Client: My target is the ATP-dependent Clp protease adaptor ClpS from Chitinophagaceae: MNHLNIQTAPLHEEELDIDVLVSNVSTFQLILWNDEINTFEWVIETLIDVCGHSEVQAEQCALLIHTKGKYAVKNGDYDTLKPMKDEISERGIGVTIEQLAD

My starting nanobody, numbered sequentially along its chain, is: EVQLLESGGGEVQPGGSLRLSCAASGFTLSTHAMHWYRQAPGKQREWVSTILPTGLTAYAESVKGRFTISRDNAKNTLYLQMSSLRAEDTAVYYCARDNGRRIENNVWGQGTLVTVKP

The two are predicted to dock like this:
Amino acid sequence: MNHLNIQTAPLHEEELDIDVLVSNVSTFQLILWNDEINTFEWVIETLIDVCGHSEVQAEQCALLIHTKGKYAVKNGDYDTLKPMKDEISERGIGVTIEQLAD
Amino acid sequence: EVQLLESGGGEVQPGGSLRLSCAASGFTLSTHAMHWYRQAPGKQREWVSTILPTGLTAYAESVKGRFTISRDNAKNTLYLQMSSLRAEDTAVYYCARDNGRRIENNVWGQGTLVTVKP
């Protein structure tokens, strides 16, 4: 908790508040869900294009999504993950953002 | 013309083994993700195994440890080695080339029937 709240002041006026806001951001997971519609190569391409995964990371994620039924492909704050979720959903792939347990 | 032709199906006793082959023509097999699917009578098509261009493989939980996907790039042929076969493995087995986007757009073979007799 303390490293999440290293500095509470914002950059100029509320540097501490900005630091506190950044350090208080809950970690979320971007979870892709398996289906019987989208191919492995489409999921791989999507992870590379949208999430910035390397080819090897995207391949491993796609295999895990298929074998486990779902997989958390990226962790991050909600505001970072939301645009990724929206783009993946637009591509027709099942996707959710879920909060990590404390 | 892109084609996939499966062979090697047949009848086998429980616990037996078969090797399925999928001869590819019209493209280089190793540059695409390649899959095995199966469909039992009255059931939906089920993913069985995948080999990626990099050589990474994955298997459905129901076949893991019993089936091995492989390829011979010189022969442009995909294989599925099946062992410890069970009645629930009875199905028509299809090889497929991943074409991206949707599974319905895959190139599909005509299938080869595997029957595991009790």

How does it sit?

Consultant: The binder's His35, Trp47 and Thr50 gather around target Phe40. CDR2 lies against the target's helical Glu59 and Leu63, while CDR3 follows its loop from Glu36 to Thr39. All structures and binding outcomes here are computed predictions, not measurements.

Client: Does binding get worse or better on changing the binder's asparagine 106 to serine?

Consultant: Worse, the model predicts. Asn106 in CDR3 only grazes target Thr39, and the serine mutant has no reliable pose, so the contacts leave the loss unexplained.

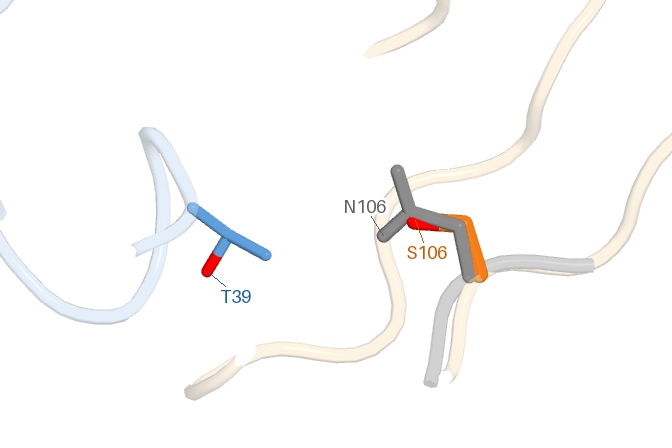
Asparagine 106 to serine near target Thr39, with the old side chain gray, the new one orange and the target blue. In every panel, a dashed line is a polar contact in that particular model; the description keeps to bonds found in a majority of the models.

Client: Does isoleucine 103 to phenylalanine leave affinity intact?

Consultant: No, predicted affinity drops. Ile103 in CDR3 rests along target Glu36, Ile37, Asn38 and Thr39, sharing a backbone hydrogen bond with Ile37. The mutant cannot be placed with confidence; a broad ring may fit this loop poorly.

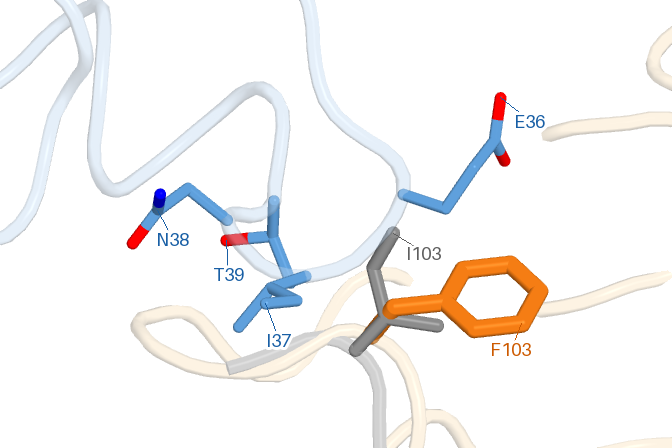
Isoleucine 103 to phenylalanine beside target Glu36 through Thr39.

Client: Is the binder improved by threonine 50 to phenylalanine?

Consultant: It appears not; modelled binding worsens greatly. Thr50 in CDR2 sits against target Phe40. No dependable pose emerges for the mutant, perhaps because there is no room for another ring.

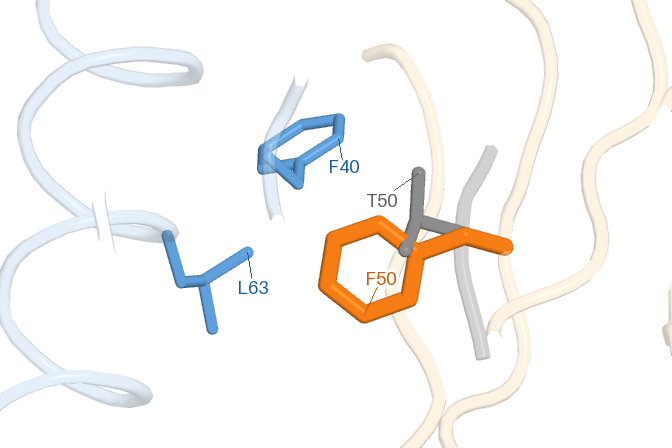
Threonine 50 to phenylalanine with target Phe40 and Leu63.

Client: Is binding worse or better with asparagine 106 to aspartate?

Consultant: Much worse, by prediction, with no trustworthy pose. The light touch on target Thr39 does not explain this. Negative charge may be unwelcome near an acidic target, but neutral serine also loses, suggesting that the amide itself matters.

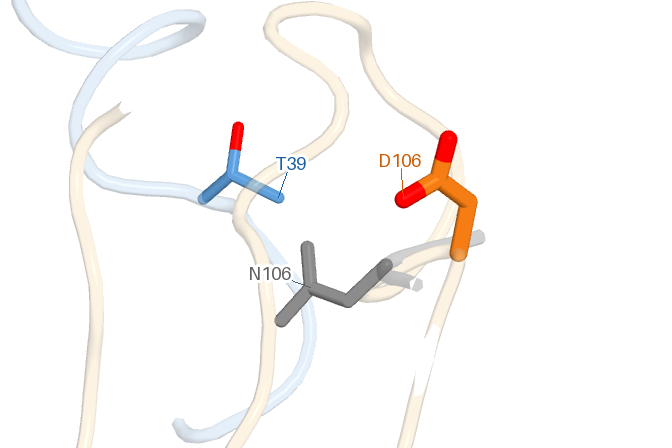
Asparagine 106 to aspartate near target Thr39.

Client: Does proline 53 to leucine leave affinity unchanged?

Consultant: No, computed affinity actually increases, and this becomes the working design. Pro53 in CDR2 has no lasting target contact, whereas leucine brushes target Glu41, Glu55 and Glu59. Binder Leu56, meanwhile, loses target Leu63. Such light contacts hardly explain the gain; removing proline may let the backbone settle more favorably.

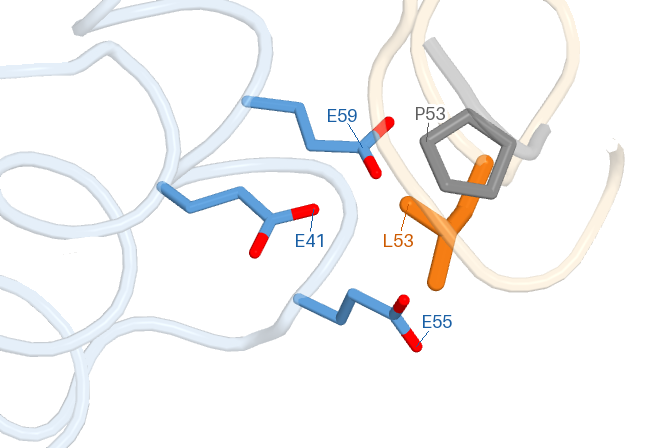
Proline 53 to leucine with target Glu41, Glu55 and Glu59.

Client: Is the working design improved by isoleucine 103 to leucine?

Consultant: It appears not; predicted binding worsens. Leucine keeps the backbone bond to target Ile37 and most of the packing, but loses Asn38. Binder Leu56 gains target Glu59 and Leu63 without making up the difference. Together with the phenylalanine result, this suggests the loop prefers isoleucine's particular shape.

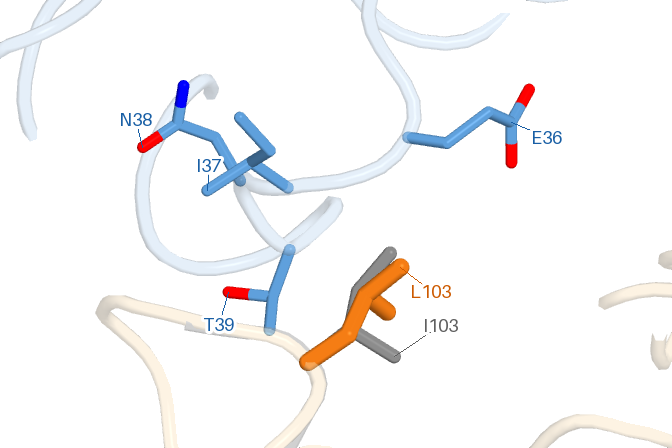
Isoleucine 103 to leucine beside target Glu36 through Thr39.

Client: Can you tell me whether binding gets worse or better with arginine 101 to proline?

Consultant: Better, the model predicts, so proline joins Leu53 in the working design. Like arginine, it lies against target Trp42 and hydrogen-bonds to Thr39 through its backbone. Binder Gly100 gains a backbone hydrogen bond to target Thr39 as binder Asp98 loses its bond there, and binder Leu56 picks up target Glu59 and Gln60. These small rearrangements may contribute.

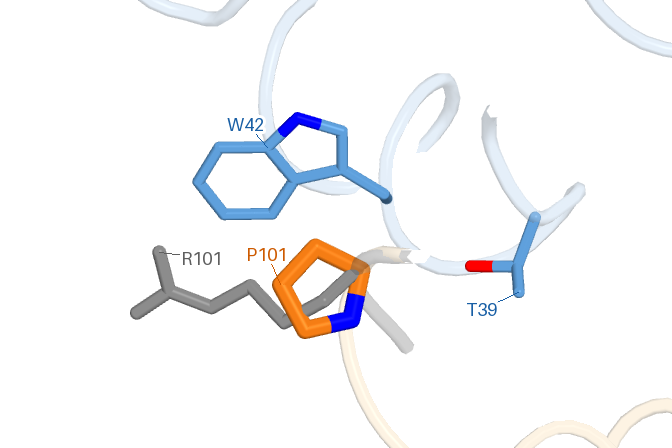
Arginine 101 to proline with target Thr39 and Trp42.

Client: Does alanine 58 to glycine leave affinity where it is?

Consultant: No, predicted affinity rises, and Gly58 is carried forward too. Alanine in CDR2 presses against target Leu63, which glycine only skims. Reduced contact does not explain a gain, though losing the methyl group might ease crowding against the helix.

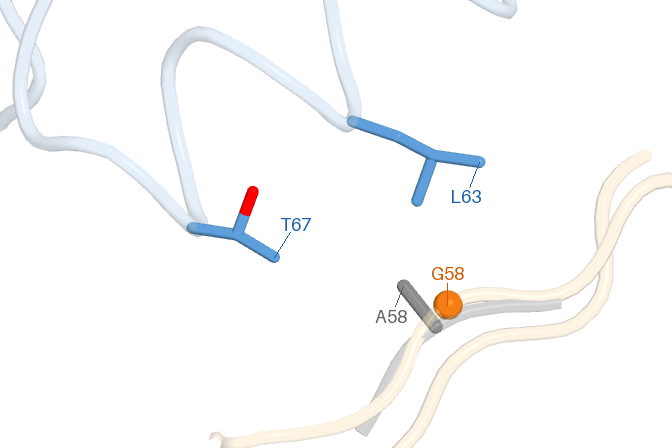
Alanine 58 to glycine with target Leu63 and Thr67.

Client: Is the binder improved by leucine 29 to isoleucine?

Consultant: It appears not; modelled binding is about the same. Neither residue at this CDR1 position makes sustained contact with the target. Leu29 stays.

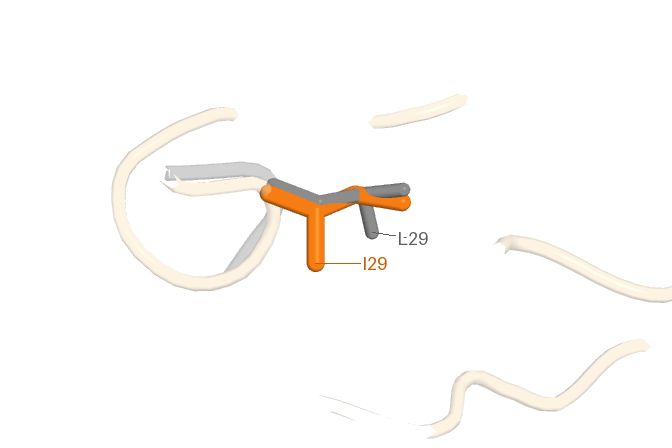
Leucine 29 to isoleucine, with no target residue close enough to draw.

Client: Does binding get worse or better with leucine 52 to tyrosine?

Consultant: Far worse, by prediction. Leu52 in CDR2 now nestles among target Phe40, Ile44, Glu59 and Leu63. Tyrosine keeps those neighbors and adds a hydrogen bond to Glu59's backbone, but the pose shifts. Binder Ala33 loses its packing and backbone hydrogen bond with target Glu41, and binder Leu53 loses a backbone bond to Glu59. The larger ring seems to gain one bond at the expense of the wider fit.

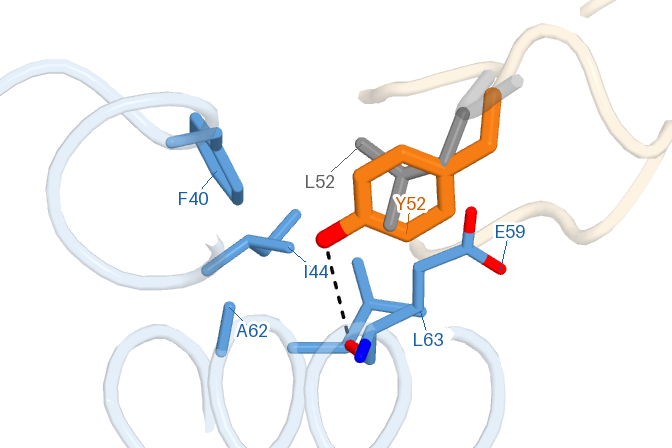
Leucine 52 to tyrosine among target Phe40, Ile44, Glu59, Ala62 and Leu63.

Client: Does proline 101 to glycine leave affinity intact?

Consultant: Yes, computed affinity is essentially intact. Glycine gives up target Trp42 but keeps backbone bonding to Thr39. Other contacts trade off: binder Asp98 regains its bond to Thr39 as Gly100 loses one, and binder Arg102 meets target Ile37 while Leu52 and Ile103 lose some packing. The working design keeps proline.

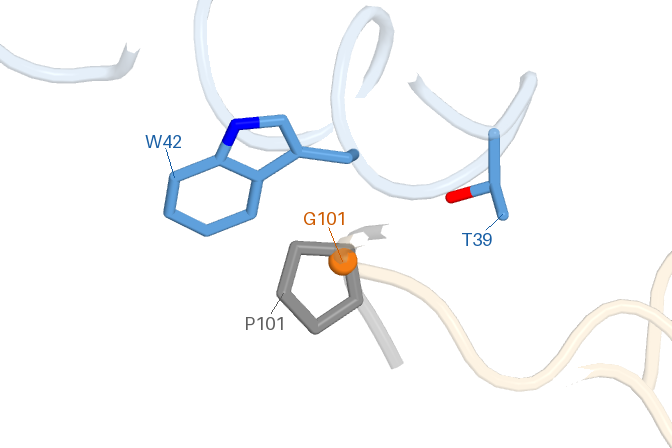
Proline 101 to glycine with target Thr39 and Trp42.

Client: Is the binder improved by returning proline 101 to arginine?

Consultant: It appears not; predicted binding hardly changes, so proline stays. Arginine keeps both target Trp42 and the backbone bond to Thr39. Proline's earlier advantage does not show now that Gly58 is present, and the contacts do not say why. The backbone bond common to all three residues probably matters more than the side chain.

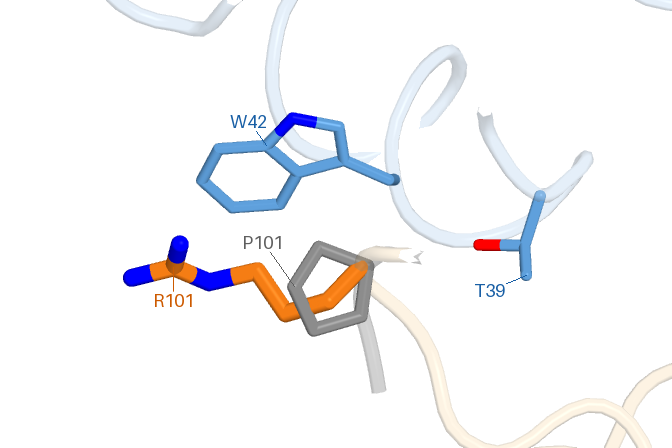
Proline 101 to arginine with target Thr39 and Trp42.

Client: Is binding worse or better with threonine 50 to aspartate?

Consultant: Much worse, the model predicts. Thr50 now touches both target Phe40 and Leu63, and the mutant has no convincing pose. Burying a charge against those hydrophobic side chains would probably strip away its water without supplying a partner.

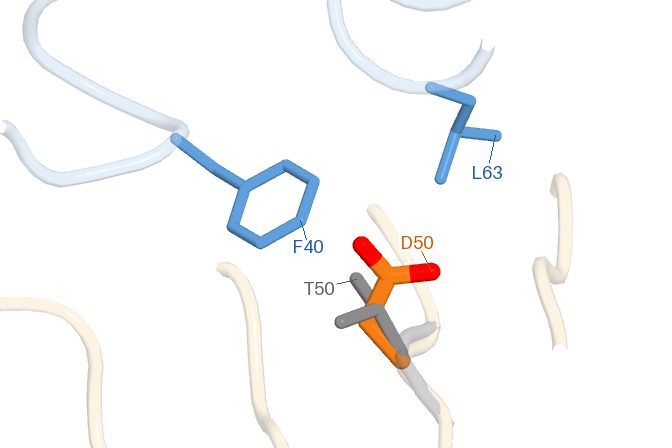
Threonine 50 to aspartate, overlaid on the earlier design's pose, with target Phe40 and Leu63.

Client: Does leucine 52 to lysine preserve affinity?

Consultant: No, predicted affinity drops sharply, and the mutant's placement is uncertain. Although target Glu59 offers an opposite charge, leucine's other neighbors, Phe40, Ile44 and Leu63, are hydrophobic and likely make a poor home for lysine.

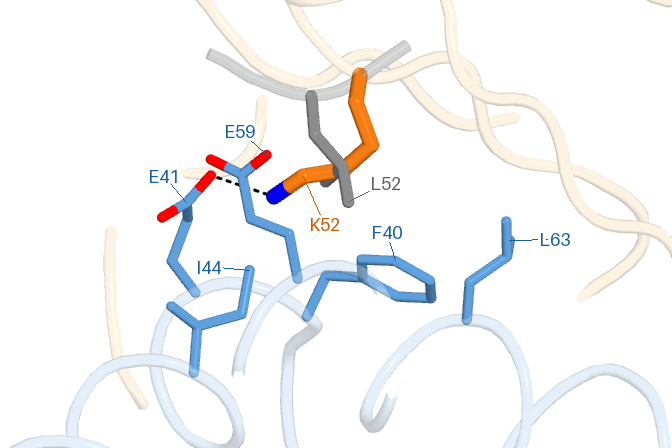
Leucine 52 to lysine among target Phe40, Glu41, Ile44, Glu59 and Leu63.

Client: Is the binder improved by aspartate 98 to histidine?

Consultant: It appears not; modelled binding worsens greatly, with no reliable pose. Asp98 in CDR3 lies near the like charge of target Glu41, but it also hydrogen-bonds to the backbone of Phe40 and Glu41. A compact carboxylate suits the exposed amide groups at the start of a helix, which plausibly outweighs the repulsion.

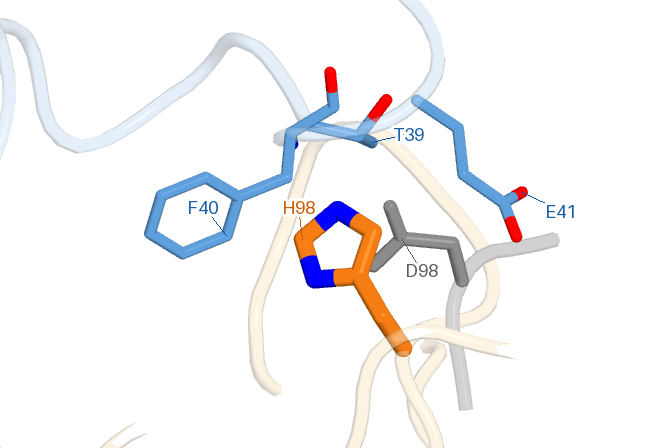
Aspartate 98 to histidine with target Thr39, Phe40 and Glu41.

Client: Does binding get worse or better with leucine 52 to histidine?

Consultant: Far worse, by prediction, and the pose is unresolved. A polar ring presumably cannot reproduce leucine's fit against target Phe40, Ile44 and Leu63. Alongside tyrosine and lysine, this suggests that both shape and hydrophobicity count here.

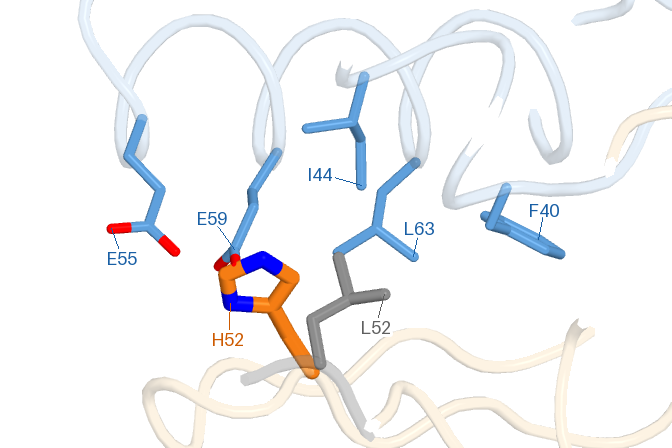
Leucine 52 to histidine, overlaid on the earlier design's pose, with target Phe40, Ile44, Glu55, Glu59 and Leu63.

Client: Which design comes out best overall?

Consultant: The one combining proline 53 to leucine, arginine 101 to proline and alanine 58 to glycine. It has a confidently modelled interface and is predicted to bind far better than the start: EVQLLESGGGEVQPGGSLRLSCAASGFTLSTHAMHWYRQAPGKQREWVSTILLTGLTGYAESVKGRFTISRDNAKNTLYLQMSSLRAEDTAVYYCARDNGPRIENNVWGQGTLVTVKP

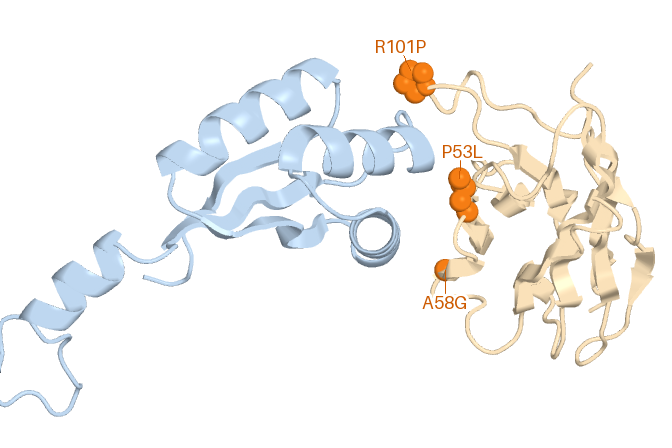
The final complex, with the target pale blue, the binder pale orange and side chains that differ from the start as orange spheres.

Client: What does this target want from a binder?

Consultant: The predictions favor a close, uncharged fit around target Phe40 and Leu63, supplied by binder His35, Trp47 and Leu56, a small Thr50 and an aliphatic Leu52. In CDR3, they favor Asp98 bonding to the start of the target helix, Ile103 following the target loop, and a backbone bond from position 101 to target Thr39, with latitude in that side chain. Binder Ala33 adds a hydrogen bond to target Glu41, as Leu53 and Thr54 do to Glu59.

At the margins, they prefer leucine over proline at 53, glycine over alanine at 58, and keeping Asn106 despite its scant contact. They argue against rings or charges at 50 and 52, reshaping Ile103, and trading Asp98 for histidine merely because a like charge lies nearby.